User: How does a small helical binder hold a surface that mixes greasy, polar and charged side chains? The target is a DUF4440 domain-containing protein from Bacteroidota.

Target sequence: MKKLIVSHFHLIVIAFFFSQSFAQNPKVSRDSIRTVIMTRERQFNIDLNKFGASYAFEKYADENAVINRGKDSLIYGKKAIEHYYSKPVYKKAYAEWKPDFIEVSDDGTFAYTYGKYSWEFIKENGEKVIYSGIFHTVWKRNDKGEWFYVWD

Starting minibinder: MSELTEEDLEEIREYRRQIRNLRRDIRVLERQLRKSKSPEEREALEAMIAAFRAAIEDIRELIREIKEQ

Folding the sequences together gives this model.
Amino acid sequence: MKKLIVSHFHLIVIAFFFSQSFAQNPKVSRDSIRTVIMTRERQFNIDLNKFGASYAFEKYADENAVINRGKDSLIYGKKAIEHYYSKPVYKKAYAEWKPDFIEVSDDGTFAYTYGKYSWEFIKENGEKVIYSGIFHTVWKRNDKGEWFYVWD
Amino acid sequence: MSELTEEDLEEIREYRRQIRNLRRDIRVLERQLRKSKSPEEREALEAMIAAFRAAIEDIRELIREIKEQ
Repeated sequence: MKKLIVSHFHLIVIAFFFSQSFAQNPKVSRDSIRTVIMTRERQFNIDLNKFGASYAFEKYADENAVINRGKDSLIYGKKAIEHYYSKPVYKKAYAEWKPDFIEVSDDGTFAYTYGKYSWEFIKENGEKVIYSGIFHTVWKRNDKGEWFYVWD
Repeated sequence: MSELTEEDLEEIREYRRQIRNLRRDIRVLERQLRKSKSPEEREALEAMIAAFRAAIEDIRELIREIKEQ
């Protein structure tokens, strides 16, 4: 007599009905999040030109933000970023930028932007010097719904 | 008083459109929040609603600045 093959499929049919209903994640409004990010970028630019680069770069930075400046130099954290922009060259510096592109993560908690910027510096002798380039900024939303850049 | 250019008026019209869209999306999110029983989902919805409300206030300030130039 062949013994019963013990396939102990004690199938605990667990009704995960709440799991099935939870598969409907909240819908993320991409256009509205793009509007939020564009607005943050615009305010950042306005604040920089009104109150200075060190103020604006600190205000919009996440606590652990990182910026890449110059010869492969990473600057870590909100306070170090503020200090970097406290250099004398930035005291009479103005900038203009606007994202050409904004993309938002599927869950609506990250976004990145890129576009063209121009910086205007005024030397001691009054000479105006203009530099231009490409910016690329990553933004993150915190649990309070506040957006700060985490990379620039 | 300051006079608004055609560019200023078009910018204000666009900002008002953005506010309308944000308010519409807030209503959608609020309906989802009322149905939600998951603490994690509720927290995410509340954070997004807060972000949209803050953006509306910021855009209102941008409009005010254009009008007060």

Model: It has to match each patch in shape and chemistry. All structures here, and all verdicts on stronger, weaker or unchanged binding, are computed rather than measured.

User: What do L22K and E65Q do to the starting binder?

Model: They bring a large predicted loss. Leu22 on helix 1 lay against target Ser32, and Glu65 on helix 2 paired with target Lys50. The variant has no reliable placement; burying a charge or losing the salt bridge could be responsible.

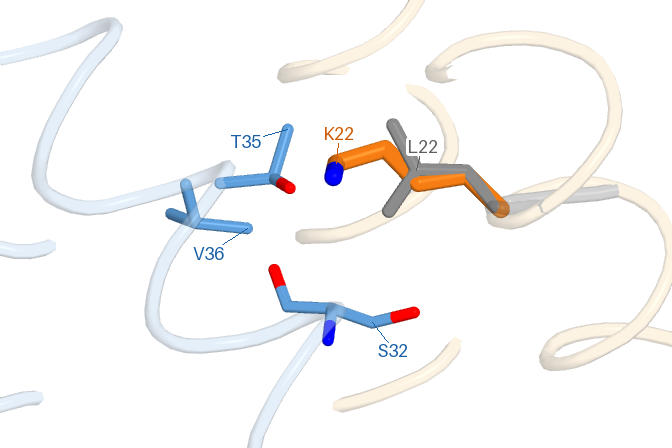
L22K on the earlier pose near Ser32, Thr35 and Val36, with the old side chain gray, the new one orange and target residues blue. The close-ups each come from a single predicted structure, whose polar contacts are dashed; the discussion ignores those that don't recur across predictions.

User: And Q32D with A55I?

Model: These are predicted to impair binding severely. Binder Gln32 grazed target Pro26 and Lys27, while Ala55 on helix 2 rested on target Val36. No dependable pose remains. Branched isoleucine may crowd that spot, though the aspartate could also matter.

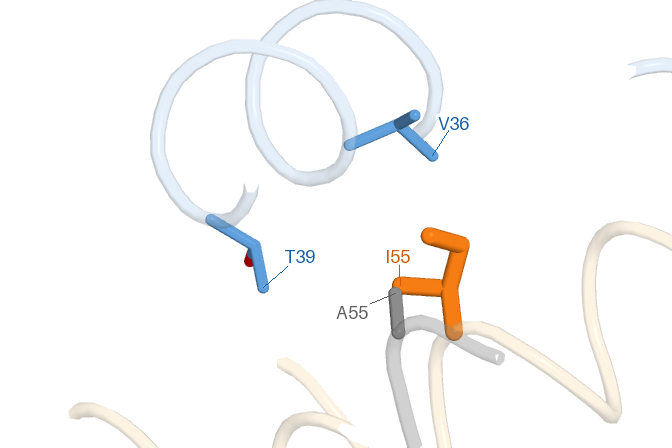
A55I near target Val36 and Thr39.

User: What about L45F with A55L?

Model: Another large predicted loss. The binder relocates: its residue 45 leaves target Pro26 for Leu74, and residue 55 leaves Val36 for Ser105 and Phe110. The larger side chains may not fit the original site.

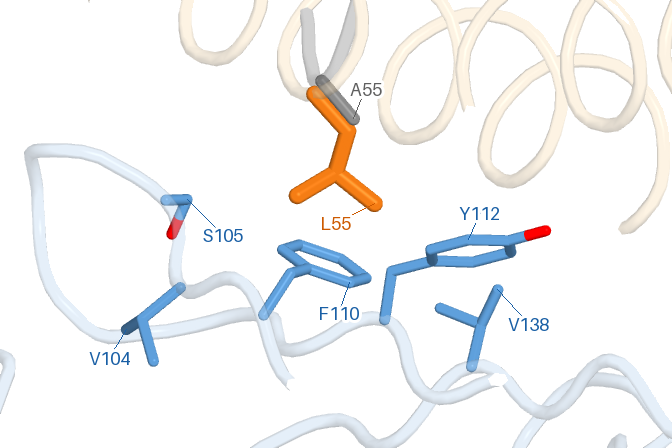
A55L near target Ser105, Phe110 and Tyr112, with the old binder laid onto the new pose.

User: What does F52Y do alone?

Model: It is predicted to improve binding, giving the best design so far. The ring on helix 2 keeps target Ser32 and Val36 but leaves Ile33. The pose shifts: binder Ala51 leaves target Gly145, Arg17 forms a salt bridge with target Asp31, and Asn21 hydrogen-bonds to Asp31 and Ser32. These new polar links may explain the gain.

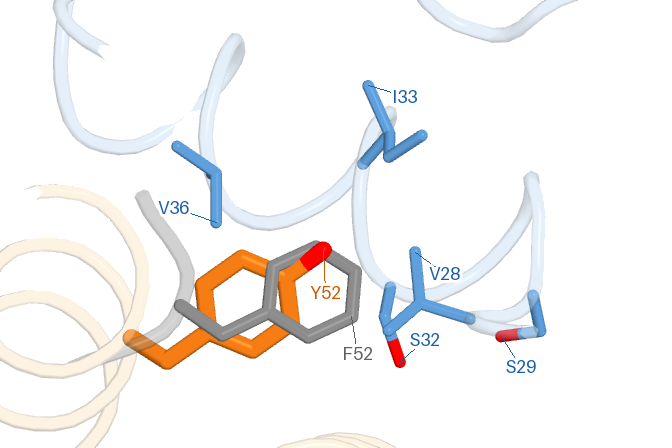
F52Y near target Ser32, Ile33 and Val36.

User: Building on that, what about Y52F with I59H?

Model: A predicted gain, and both carry forward. The restored phenylalanine touches target Val28 as well as Ser32 and Val36. His59 lies against target Thr35, as isoleucine did, while binder Met48 and Glu65 lose target Gly145 and Arg42, respectively. Only I59H now differs from the start, so histidine earns the credit over that design, perhaps because a polar ring suits threonine.

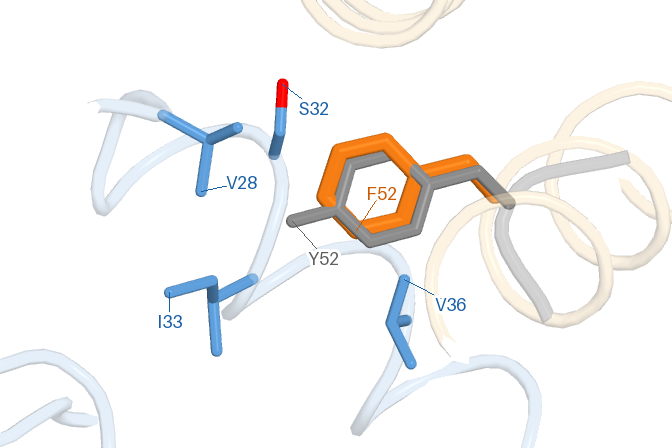
Y52F near target Val28, Ser32 and Val36.

User: How does Q32F fare?

Model: It is predicted to be very harmful. Gln32 on helix 1 leaned on target Pro26; with phenylalanine, the binder finds no convincing position. A rigid, greasy ring may suit this loop less than a flexible amide.

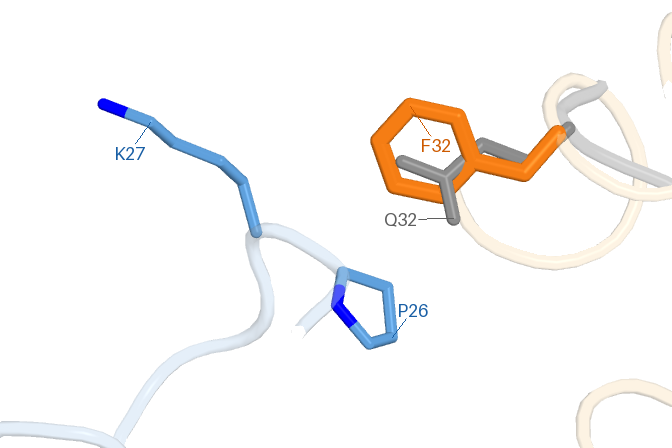
Q32F on the earlier pose near target Pro26 and Lys27.

User: And E43D?

Model: It is predicted to be harmless, without displacing the best design so far. Glu43 on helix 2 lay along target Lys144, which the shorter aspartate only brushes. That contact seems to contribute little.

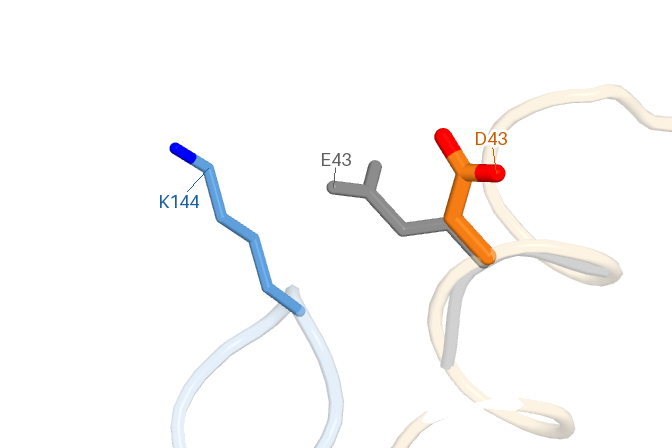
E43D beside target Lys144.

User: What happens with R17Y and L22Y?

Model: Predicted binding falls sharply, and the pose becomes uncertain. Binder Arg17 paired with target Asp31, and Leu22 nestled against Ser32 and Thr35. Tyrosine cannot supply the former's charge and may be too bulky to replace the latter.

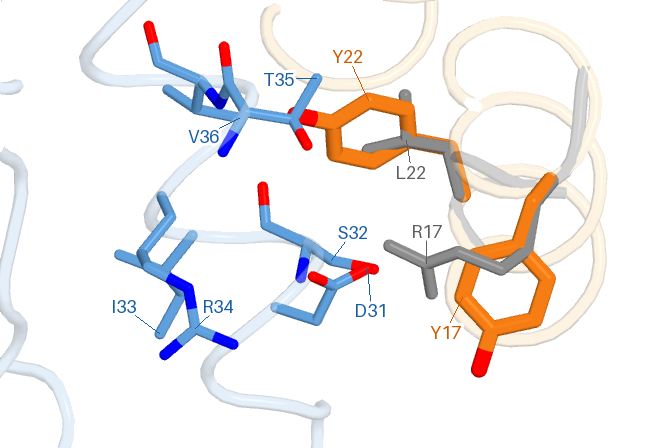
R17Y and L22Y on the earlier pose near target Asp31, Ser32 and Thr35.

User: N21D with M48I?

Model: The pair is predicted to impair binding greatly. Binder Asn21 hydrogen-bonded to target Asp31, and Met48 reached Pro26 and Arg141. No trustworthy pose emerges. Aspartate could repel Asp31, and isoleucine lacks methionine's flexible reach.

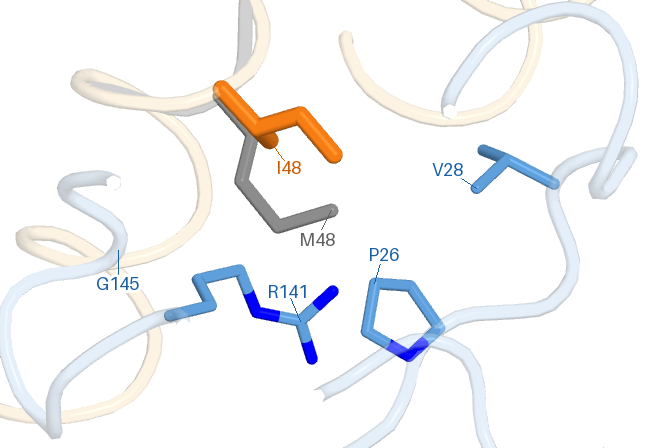
M48I on the earlier pose near target Pro26 and Arg141.

User: What of A44L with A47H?

Model: The result is a heavy predicted loss. These helix 2 alanines sat against target Lys144 and Gly145, respectively. The variant cannot be placed reliably, suggesting that one or both replacements crowd that turn.

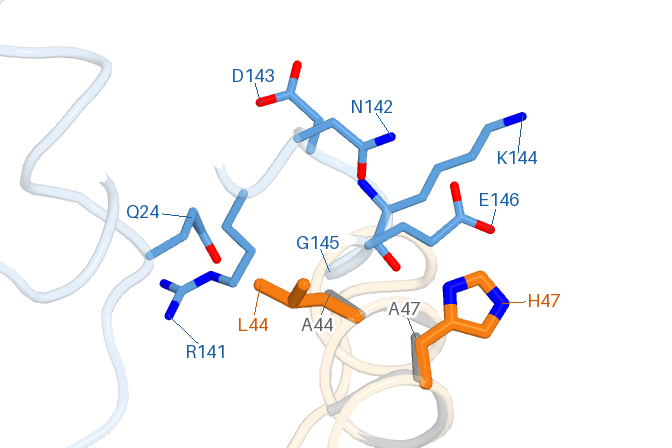
A44L and A47H on the earlier pose near target Lys144 and Gly145.

User: And I26L with A47G?

Model: They are predicted to be helpful, and join the best design so far. Binder residue 26 has no stable target contact either way, while Gly47 only skims target Lys144 and Gly145. Binder Leu29 and Gln32 lose Pro26, and Ala44 loosens from Lys144. These contacts don't explain the gain, and neither mutation is isolated.

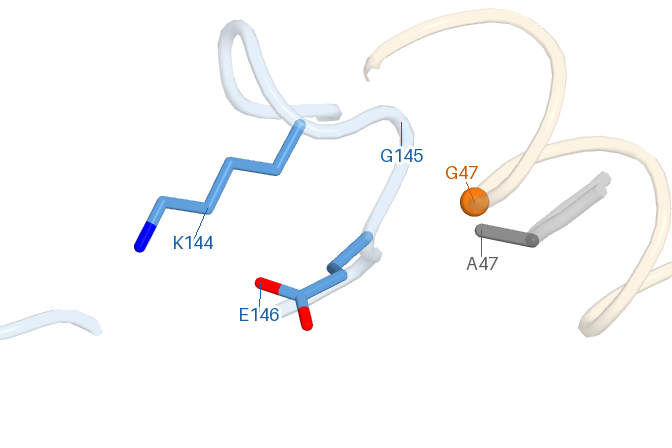
A47G near target Lys144 and Gly145.

User: From there, E41M with G47Y?

Model: That step gives a large predicted loss, with no settled pose. Binder Glu41 touched target Phe22, and Gly47 faced Lys144 and Gly145. Tyrosine may not fit there, though methionine could share the blame.

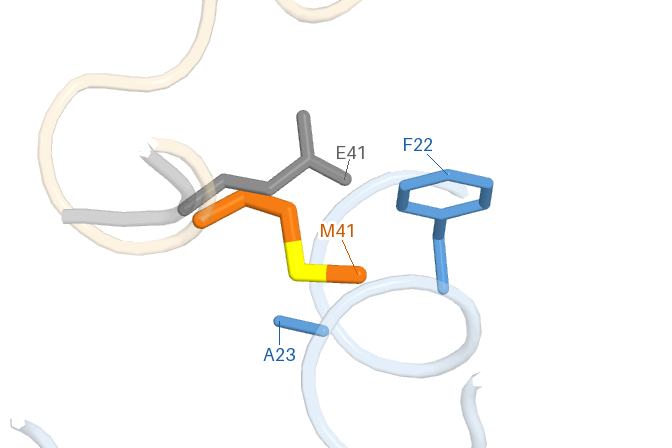
E41M on the earlier pose near target Phe22 and Ala23.

User: How about E3N with A51M?

Model: Predicted binding is about unchanged, so neither is kept. Binder residue 3, in a loop, makes no lasting contact. Ala51 grazed target Val36, whereas methionine reaches Arg40 and Glu146. Binder Leu29 and Gln32 regain Pro26, and Met48 makes a backbone hydrogen bond with Gly145, all without evident benefit.

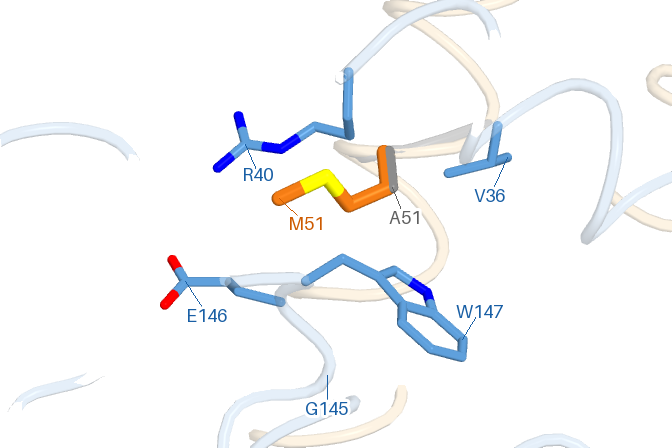
A51M near target Val36, Arg40 and Glu146.

User: What about Q32W with G47Q?

Model: They are predicted to be very harmful, leaving the placement unresolved. Binder Gln32 brushed target Lys27, and Gly47 brushed Lys144 and Gly145. Either larger side chain might obstruct these loops.

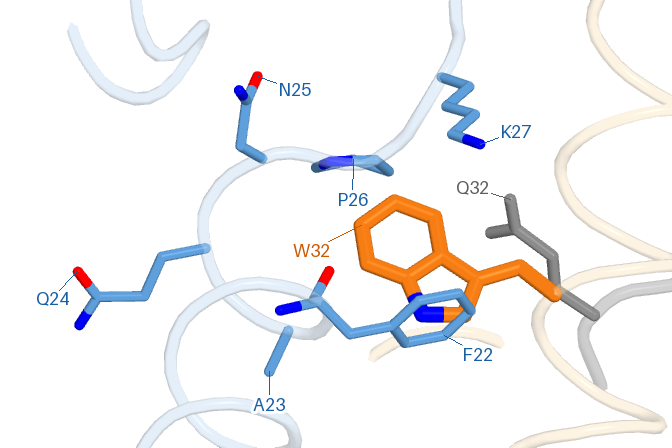
Q32W on the earlier pose near target Pro26 and Lys27.

User: And A51S?

Model: It is predicted to be neutral and is not carried forward. Serine, like alanine, makes only glancing contact with target Val36, so this helix 2 position appears permissive.

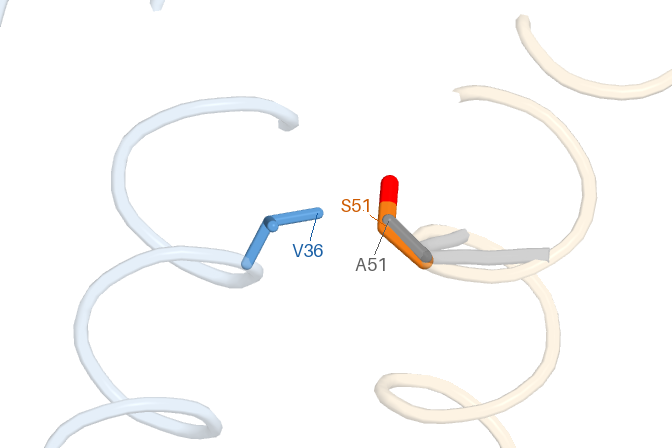
A51S beside target Val36.

User: What do E41K and A44G do?

Model: They leave predicted binding much the same, and the best design so far stands. Binder residue 41 loses target Phe22, while Gly44 skims Asp143, Lys144 and Gly145 as alanine did. Leu29 and Gln32 regain target Pro26. The Phe22 contact appears dispensable.

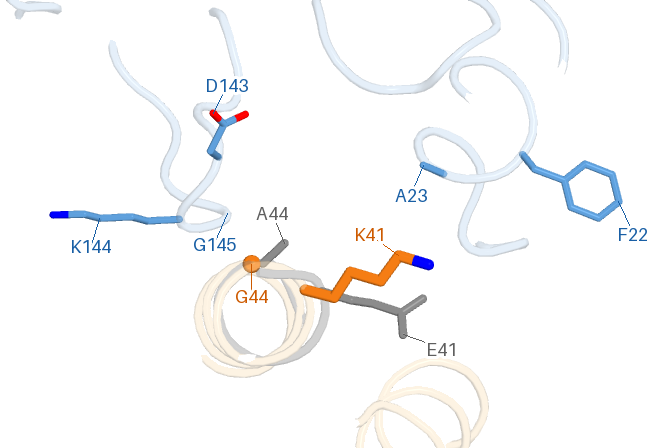
E41K and A44G near target Phe22, Asp143, Lys144 and Gly145.

User: Which design is best overall?

Model: The one carrying I26L, A47G and I59H, with a confidently modelled interface and a large predicted gain over the start.

Final sequence: MSELTEEDLEEIREYRRQIRNLRRDLRVLERQLRKSKSPEEREALEGMIAAFRAAIEDHRELIREIKEQ

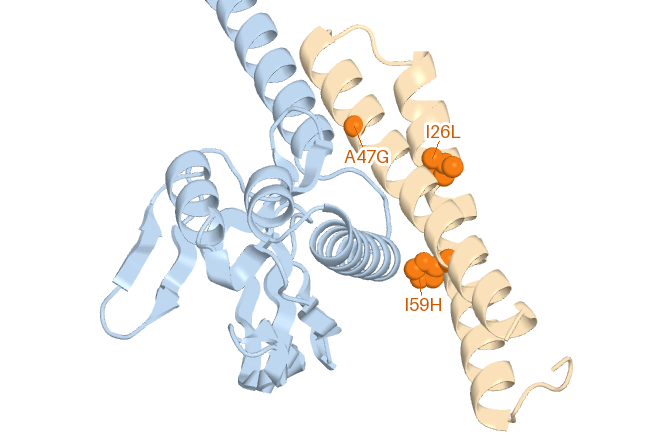
The final complex, with the target pale blue, the binder pale orange and side chains that differ from the start as orange spheres.

User: What does this target want from a binder?

Model: The predictions favor nonpolar packing bordered by polar partners. Binder Leu22, Phe52 and Ala55 cover target Val28, Ser32, Thr35, Val36 and Thr39, with His59 against Thr35 and flexible Met48 reaching Arg141 and Gly145. Around them, positive Arg17 and neutral Asn21 engage target Asp31, Asp25 hydrogen-bonds to Ser29 and Ser32, and negative Asp58 engages Thr39 and Arg42.

They also favor small side chains at binder positions 44, 47 and 55, while 43 and 51 tolerate change. Avoid phenylalanine at 32. More tentatively, since those mutations came in pairs, avoid tryptophan or aspartate at 32, lysine or tyrosine at 22, removing the charge at 17, and an acid at 21.